A tryptophan on a helix sat in the middle of the binding site, with leucines, an isoleucine and several polar or charged side chains around it. It belonged to the target, a Ner winged helix-turn-helix DNA-binding domain-containing protein from Candidatus Competibacteraceae. The binder was a nanobody.

Target sequence: MTTEPHSKNTNSRALWIKHQLERLGTSYAQIAREEGVSRQAVNKAVYAPYPKMERAIAKRLGLTAREIWPERYP

Starting nanobody: QVQLQESGGGLVQAGGSLRLSCTASGRTSSIVYAGWFRQAPGKEREFVATVLRRTGLTDYADSVKGRFTISRDNAKNTVYLQMNSLKPEDTAVYYCAAVGGVRGRIAEDFDYWGQGTQVTVSS

Computed backbone of the complex, before any changes:
Amino acid sequence: MTTEPHSKNTNSRALWIKHQLERLGTSYAQIAREEGVSRQAVNKAVYAPYPKMERAIAKRLGLTAREIWPERYP
Amino acid sequence: QVQLQESGGGLVQAGGSLRLSCTASGRTSSIVYAGWFRQAPGKEREFVATVLRRTGLTDYADSVKGRFTISRDNAKNTVYLQMNSLKPEDTAVYYCAAVGGVRGRIAEDFDYWGQGTQVTVSS
């Protein structure tokens, strides 16, 4: 078993999230403006636990944070 | 604890259509994301299409967009792949796959797999 710096799961999911937000007419930058944070803060939630921004992203996708990141919500 | 069973494969002429089905049993409530991969002889398993169980949001490989449609019937724990305008290059074993969270297009990120069903498209 080999551990990578970024798991294939994390990278593949990151692309999926970005694509779905774009299809819905939004973006990390737009979410950041709406939430009053930097674009980098929104992006960080994709790769590391950040419950507030996880919920913000999930809300725009019509999902729960647990559905996107089940490993973070045991 | 999830078992997947594909059906609907077969031999079809180019330009024809087939509909694949994948029925899940066991702890099916754990499934969030499901889809289809395919593998032609001598090639790696290739992403075809996925669907989110709850919302119906879909994702498709560029090579099948406009020709294939993935859908699901949650009451039957079943995912479908409608394949239209089939081409010889669509010939492959088609595998159903599922997992308990959002993933992308990488086969290694899926936890549950069916045995596969052969689709052969003749010219």
């Amino acid at each position: 078993m080999t551990t990578e710096p970024h798991s294939k799961n994390t990278n593949s999911r990151a692309l999926w999230i970005k694509h779905q937000l774009e299809r819905l007419g939004t973006s990390y930058a737009q979410i950041a403006r709406e939430e009053g944070v930097s674009r980098q803060a929104v992006n960080k939630a994709v790769y590391a636990p950040y419950p507030k921004m996880e919920r913000a992203i999930a809300k725009r996708l019509g999902l729960t944070a647990r559905e996107i990141w089940p490993e973070r919500y045991p | 604890q999830v078992q997947l069973q594909e059906s609907g494969g077969g031999l079809v002429q180019a330009g024809g259509s087939l509909r694949l089905s994948c029925t899940a049993s066991g702890r099916t409530s754990s499934i969030v994301y499901a889809g289809w991969f395919r593998q032609a002889p001598g090639k790696e398993r290739e992403f075809v299409a996925t669907v989110l169980r709850r919302t119906g949001l879909t994702d498709y490989a560029d090579s099948v967009k406009g020709r294939f449609t993935i859908s699901r019937d949650n009451a039957k724990n079943t995912v479908y792949l409608q394949m239209n305008s089939l081409k010889p290059e669509d010939t492959a074993v088609y595998y159903c796959a599922a997992v308990g969270g959002v993933r992308g297009r990488i086969a290694e990120d899926f936890d549950y797999w069916g045995q596969g069903t052969q689709v052969t498209v003749s010219s």

All structures and outcomes here were computed, and none was confirmed by experiment. Residues are numbered sequentially along each chain, without an antibody numbering scheme.

At the start, the binder's Y33 (CDR1), L52 (CDR2) and V102 (CDR3) surrounded that tryptophan, W16. Binder R54 formed a salt bridge with target E67, and the CDR3 backbone hydrogen-bonded to target S12 and E67. Each step made one or more swaps in the running best nanobody and was compared with it.

Step 1 combined V99A and I106L in CDR3, and the modelled interface improved. Position 99 had no stable contact before or after, and the new leucine lay against target K8 and S12 as the isoleucine had. The gains appeared elsewhere: binder L57 reached target W16 and Q20, and binder E108 reached target K8. This suggested an indirect adjustment, attributable to neither swap alone. Both were kept.

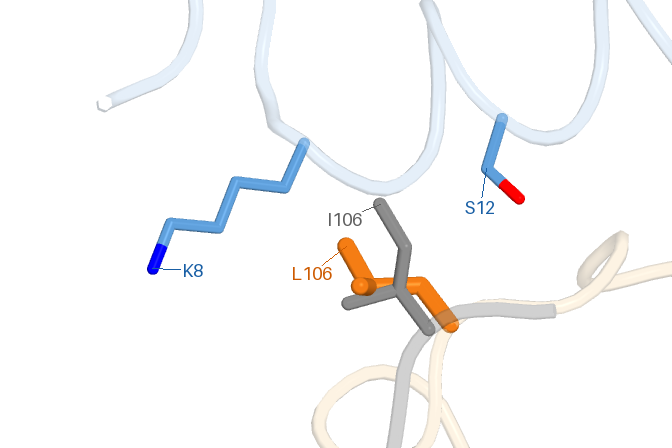
I106L beside target K8 and S12, with the old side chain in gray, the new one in orange and target residues in blue. Each close-up shows one of several predicted models, with close polar atoms joined by dashes; the text counts only contacts that most of the models share.

Step 2 tried L52W in CDR2, and predicted affinity decreased sharply. The leucine had rested against target W16 and L63, whereas the variant could not be placed reliably on the target. A tryptophan was probably too bulky for that space, and the swap was dropped.

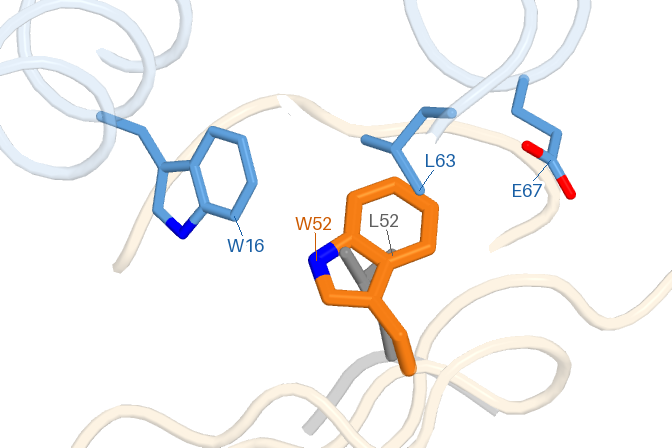
L52W with target W16, L63 and E67.

Step 3 made D59N in CDR2 with G101D and R105L in CDR3, and computed binding went far down. Binder D59 had touched target W16, G101 had grazed target E67 and P70, and the R105 backbone had bonded to target S12. No dependable complex emerged. An aspartate near target E67 could have been repelled, but the swaps were not separated, and all were discarded.

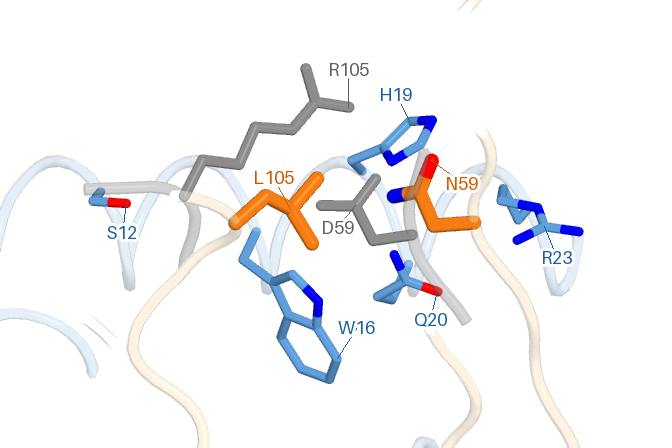
D59N and R105L with target S12, W16, H19, Q20 and R23.

In step 4, the CDR3 swaps G100S, L106I and E108Y had a negative predicted effect. Binder E108 had formed a salt bridge with target K8, while the neutral tyrosine found no lasting partner. Position 106 also left K8 but retained target S12, and position 100 stayed at the fringe of target P70. Letting go of the lysine plausibly explained the setback. The running best stood.

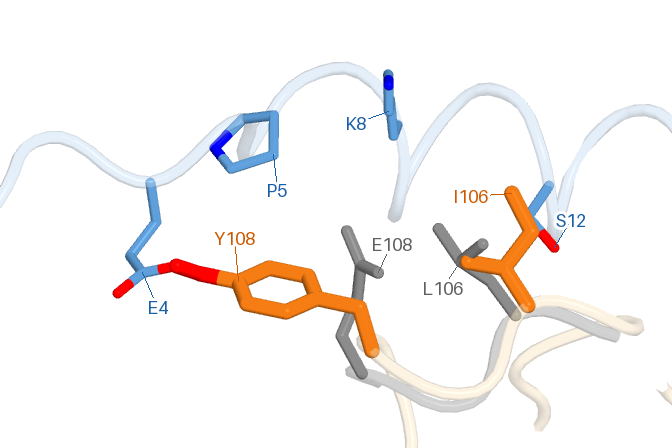
L106I and E108Y near target E4, P5, K8 and S12.

Step 5 brought G101F and R103F into CDR3, and the modelled interface deteriorated greatly. Both rings found partners: F101 met target H6, E67 and P70, and F103 met target H6, S7 and R13. However, binder L57 left target W16, binder V102 left target R13, and binder T58 lost its backbone bond to target Q20. The added bulk seemed to disturb the existing fit, and neither swap was kept.

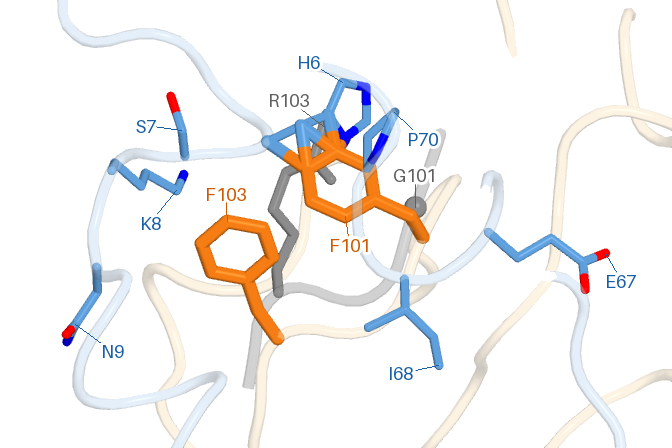
G101F and R103F with target residues including H6, S7, E67 and P70.

With G100P in CDR3 at step 6, predicted affinity increased. Proline only brushed target P70, as glycine had, and binder E108 even lost its salt bridge to target K8, so the contacts did not explain the gain. Proline restricts the backbone and may have steadied a useful loop shape. It joined the running best.

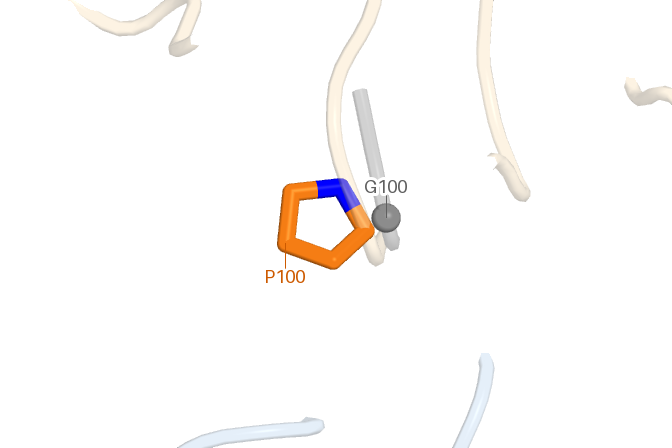
G100P, with no target residue near enough to be drawn.

Step 7 put V102P, G104Y and R105V into CDR3, with a strongly negative predicted effect. Proline still touched target W16 and I68, but the valine's contact with target R13 and its backbone bond to target E67 vanished; proline has no amide hydrogen to donate. The tyrosine gained target L15 and H19 and bonded through its backbone to target S12, which position 105 no longer did. Broken backbone pairing was a likely contributor, and the set was rejected.

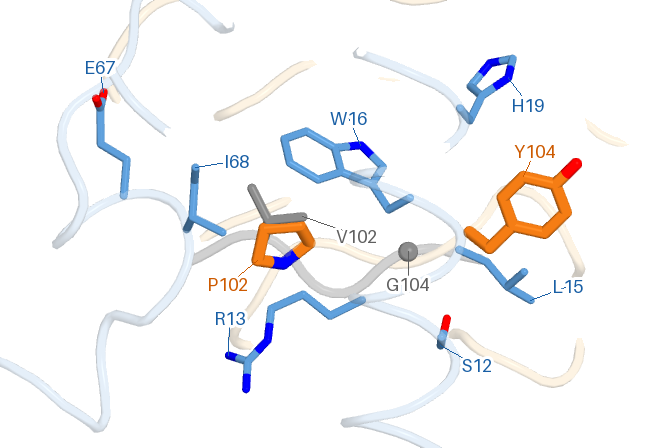
V102P and G104Y with target residues including S12, L15, W16, H19, E67 and I68.

Step 8 paired Y33R in CDR1 with T58I in CDR2, and computed binding went down steeply. The tyrosine had leaned on and hydrogen-bonded to target W16, and the threonine's backbone had bonded to target Q20 and R23. The variant's placement was too uncertain to interpret. Either a charge beside the tryptophan or the loss of the small polar threonine could have been responsible. Neither swap was retained.

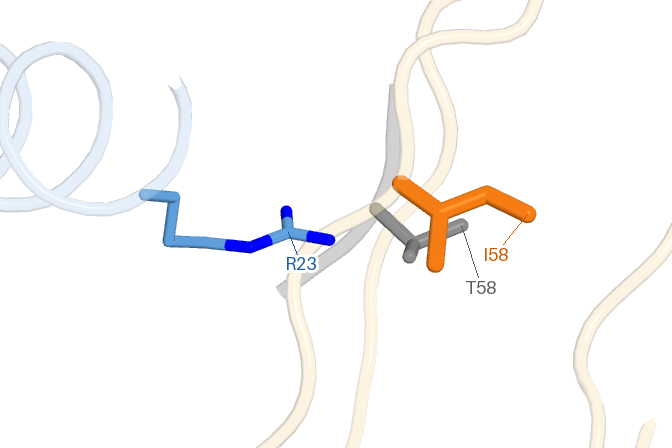
T58I beside target R23.

Step 9 made L52I and R54K in CDR2 with D109E in CDR3, and computed binding went up. Isoleucine held target W16 but released target L63. Lysine took up L63 and preserved the salt bridge to target E67, giving up arginine's bond to the target G62 backbone. The longer glutamate left target K8, stayed on N9 and hydrogen-bonded to S12. Elsewhere, binder T55 settled against target G62 and L63, while binder Y33 lost its hydrogen bond to W16. Similar chemistry in new shapes apparently fitted better, and all three were carried forward.

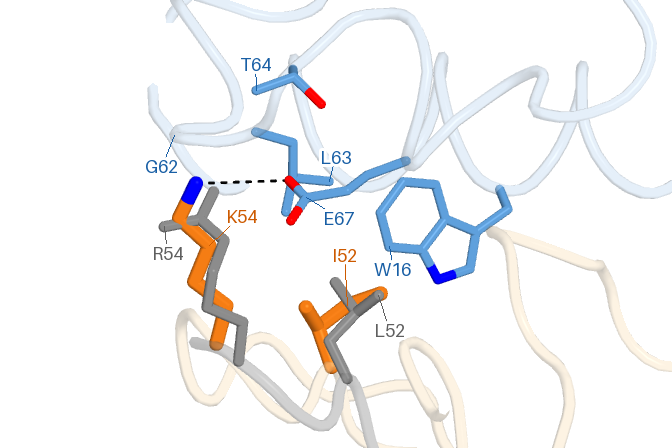
L52I and R54K with target W16, G62, L63, T64 and E67.

Step 10 combined Y33I in CDR1 with G101A and L106V in CDR3, and the predicted effect was positive. Alanine's methyl group rested on target P70, which glycine had only skimmed. Position 33 gave up target W16, and the shorter valine withdrew from target K8 and scarcely reached S12. The small nonpolar contact with P70 may have helped, though it was never tested alone. All three entered the running best.

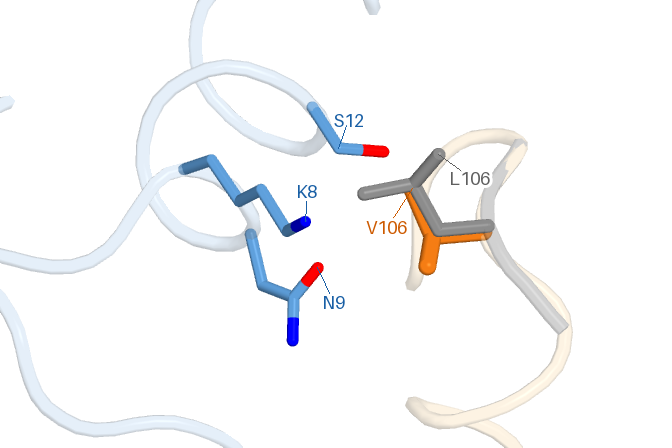
L106V near target K8, N9 and S12.

In step 11, K54H in CDR2 came with E109D and D111Y in CDR3, and predicted affinity decreased greatly. Histidine stayed against target L63 but, being shorter and mostly neutral, made no salt bridge to target E67. Aspartate lost the bond to target S12, and position 111 had no persistent contact either way. The missing charge pair was a reasonable suspect. The running best was unchanged.

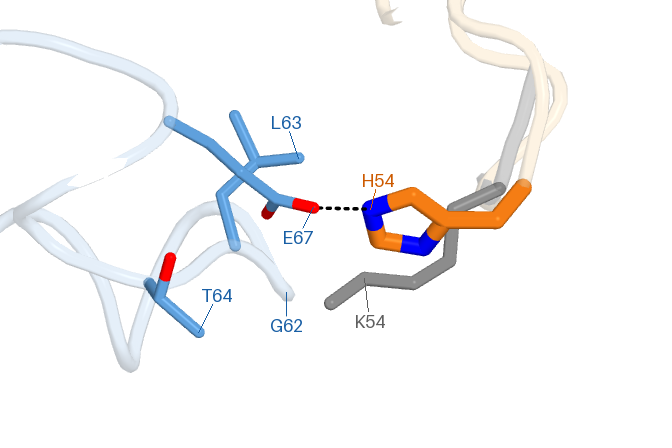
K54H with target G62, L63, T64 and E67.

Step 12 introduced I52R and D59N in CDR2 with V102A in CDR3, and the modelled interface deteriorated severely. Binder I52 and V102 had both pressed on target W16, while D59 was peripheral. No trustworthy arrangement was found, perhaps because one of the tryptophan's nonpolar partners became charged while the other shrank. The swaps were dropped.

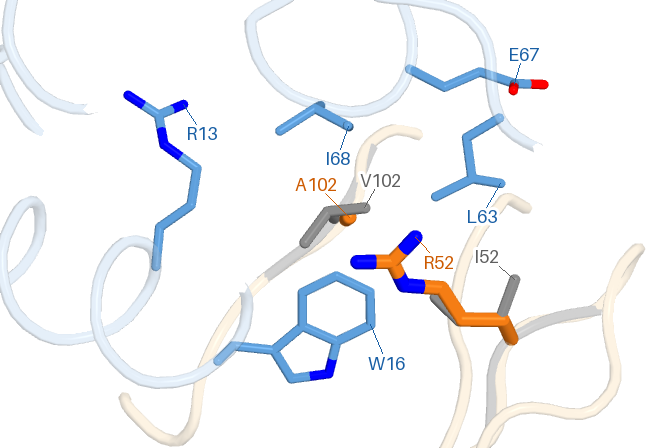
I52R and V102A laid onto the earlier design's pose, with target R13, W16, L63, E67 and I68.

At step 13, the CDR3 swaps V102A, R103F and E109D sent computed binding far down. Alanine retained valine's partners, and phenylalanine added contact with target R13 and W16. Yet target S12 lost its hydrogen bonds to binder positions 105 and 109. A displaced loop or thinner packing at 102 could have outweighed the aromatic contact. Nothing was carried forward.

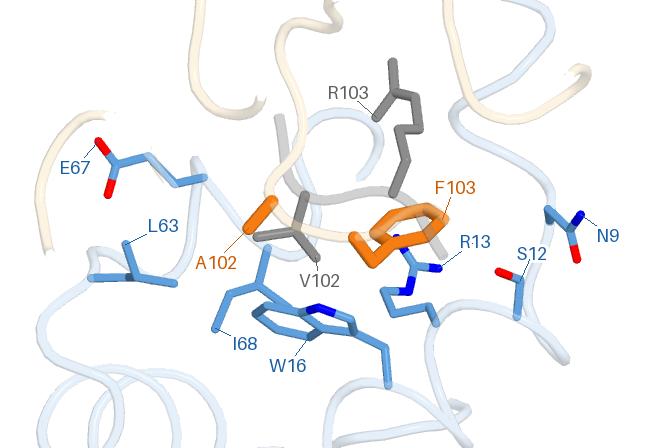
V102A and R103F with target residues including S12, R13, W16, E67 and I68.

Step 14 restored three starting residues through I52L, K54R and E109D, and the predicted effect was strongly negative. Leucine regained target L63, arginine traded L63 for the target G62 backbone while keeping its salt bridge, and aspartate lost target S12. These modest changes hardly explained so large a drop, although its direction agreed with step 9. The running best stayed.

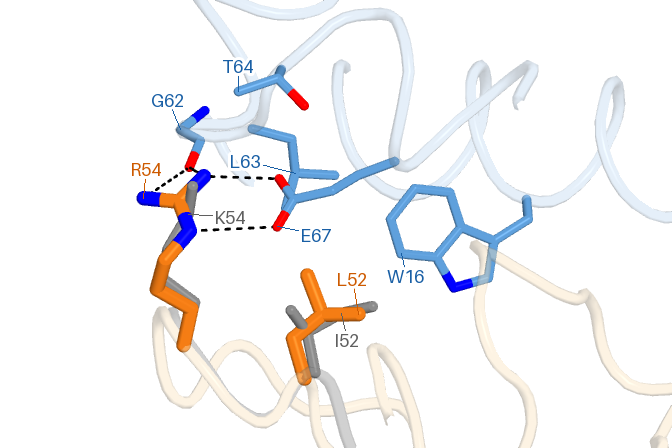
I52L and K54R with target W16, G62, L63, T64 and E67.

Step 15 made E109D alone, and predicted affinity was essentially unchanged. Aspartate still touched target N9 without bonding to S12, and binder K54 slipped off target L63. That hydrogen bond therefore seemed dispensable, which pointed toward the accompanying swaps in steps 11, 13 and 14. The running best kept E109.

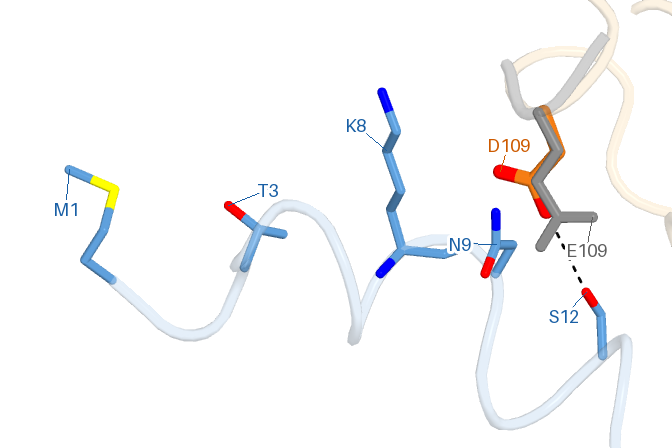
E109D near target M1, T3, K8, N9 and S12.

Step 16 joined T55S in CDR2 to R103M and D111K in CDR3, and computed binding went down sharply. Serine, lacking threonine's methyl group, made only glancing contact with target G62, where threonine had nestled. Position 103 remained marginal and 111 had no stable partner, so the contacts accounted for little of the loss. All three were discarded.

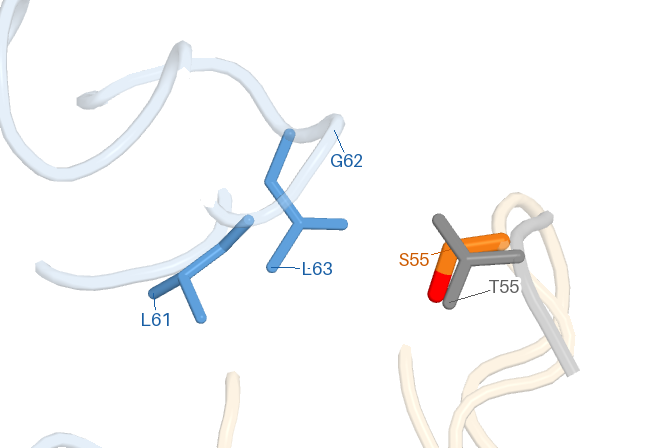
T55S beside target L61, G62 and L63.

With the CDR2 swaps I52W, L57W and D59T in step 17, the modelled interface deteriorated drastically. Binder I52 had lain against target W16 and L57 against target L24, with D59 at the margin. The variant had no reliable placement. As in step 2, crowding at position 52 was a plausible cause, and the running best held.

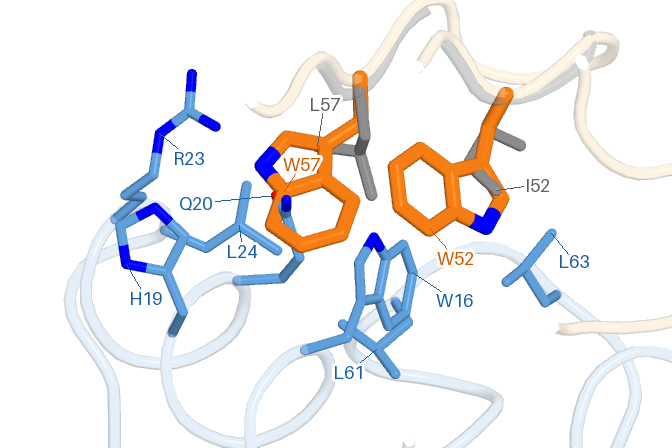
I52W and L57W laid onto the earlier design's pose, with target residues including W16, Q20, L24 and L63.

Step 18 made K54L in CDR2 with G104H and R105S in CDR3, and predicted affinity decreased steeply. The lysine had paired with target E67, the glycine had sat close to target S12 and W16, and the arginine's backbone had bonded to S12. No convincing complex was obtained. Leucine could not supply the charge, and histidine may have lacked room. These swaps were rejected.

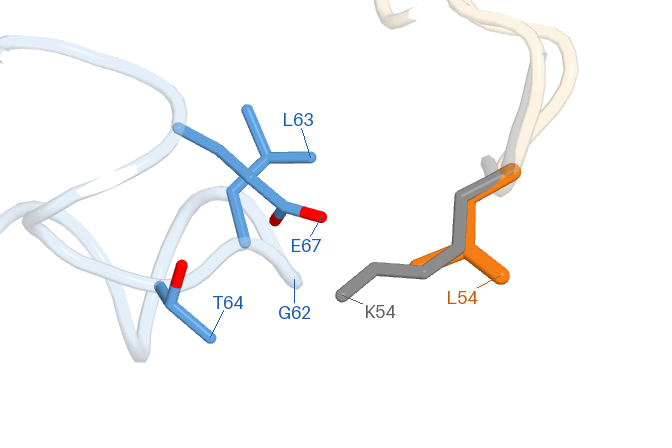
K54L laid onto the earlier design's pose, with target G62, L63, T64 and E67.

The overall best was the design from step 10, which differed from the start by Y33I, L52I, R54K, V99A, G100P, G101A, I106V and D109E. Its modelled interface was much improved over the start and was predicted with confidence.

Final nanobody: QVQLQESGGGLVQAGGSLRLSCTASGRTSSIVIAGWFRQAPGKEREFVATVIRKTGLTDYADSVKGRFTISRDNAKNTVYLQMNSLKPEDTAVYYCAAAPAVRGRVAEEFDYWGQGTQVTVSS

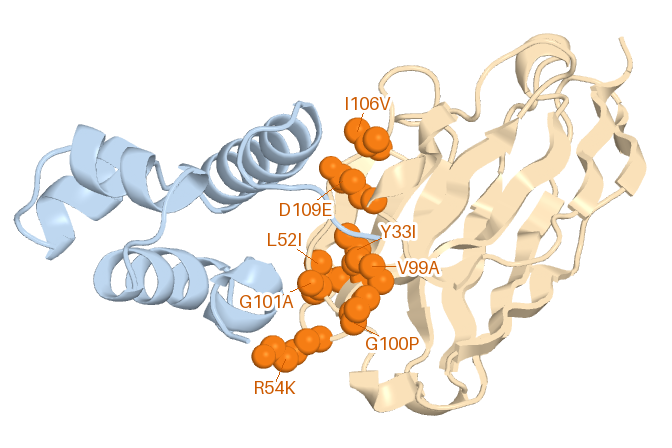
The whole final complex, with the target in pale blue, the binder in pale orange and side chains that differ from the start as orange spheres.

Against this target, the predictions favored an interface carried mainly by CDR2 and CDR3. Target W16 was best served by medium-sized aliphatic side chains, the binder's I52 and V102, with the valine also touching target I68 and pairing with the E67 backbone. A positive charge at binder position 54, lysine in the best design, complemented E67. Around this core, binder T55, L57 and A101 met target G62, L24 and P70 respectively, binder T58 hydrogen-bonded to target Q20 and R23, and the binder R105 backbone held target S12. Proline was favored at binder position 100, and either acidic residue served at 109.

The clearest thing to avoid in the binder was tryptophan at 52. With less certainty, because the swaps came in groups, the predictions also disfavored arginine at 52, losing the charge at 54, replacing V102 or R103, and putting large side chains at 101 or 104, even where those made new contacts.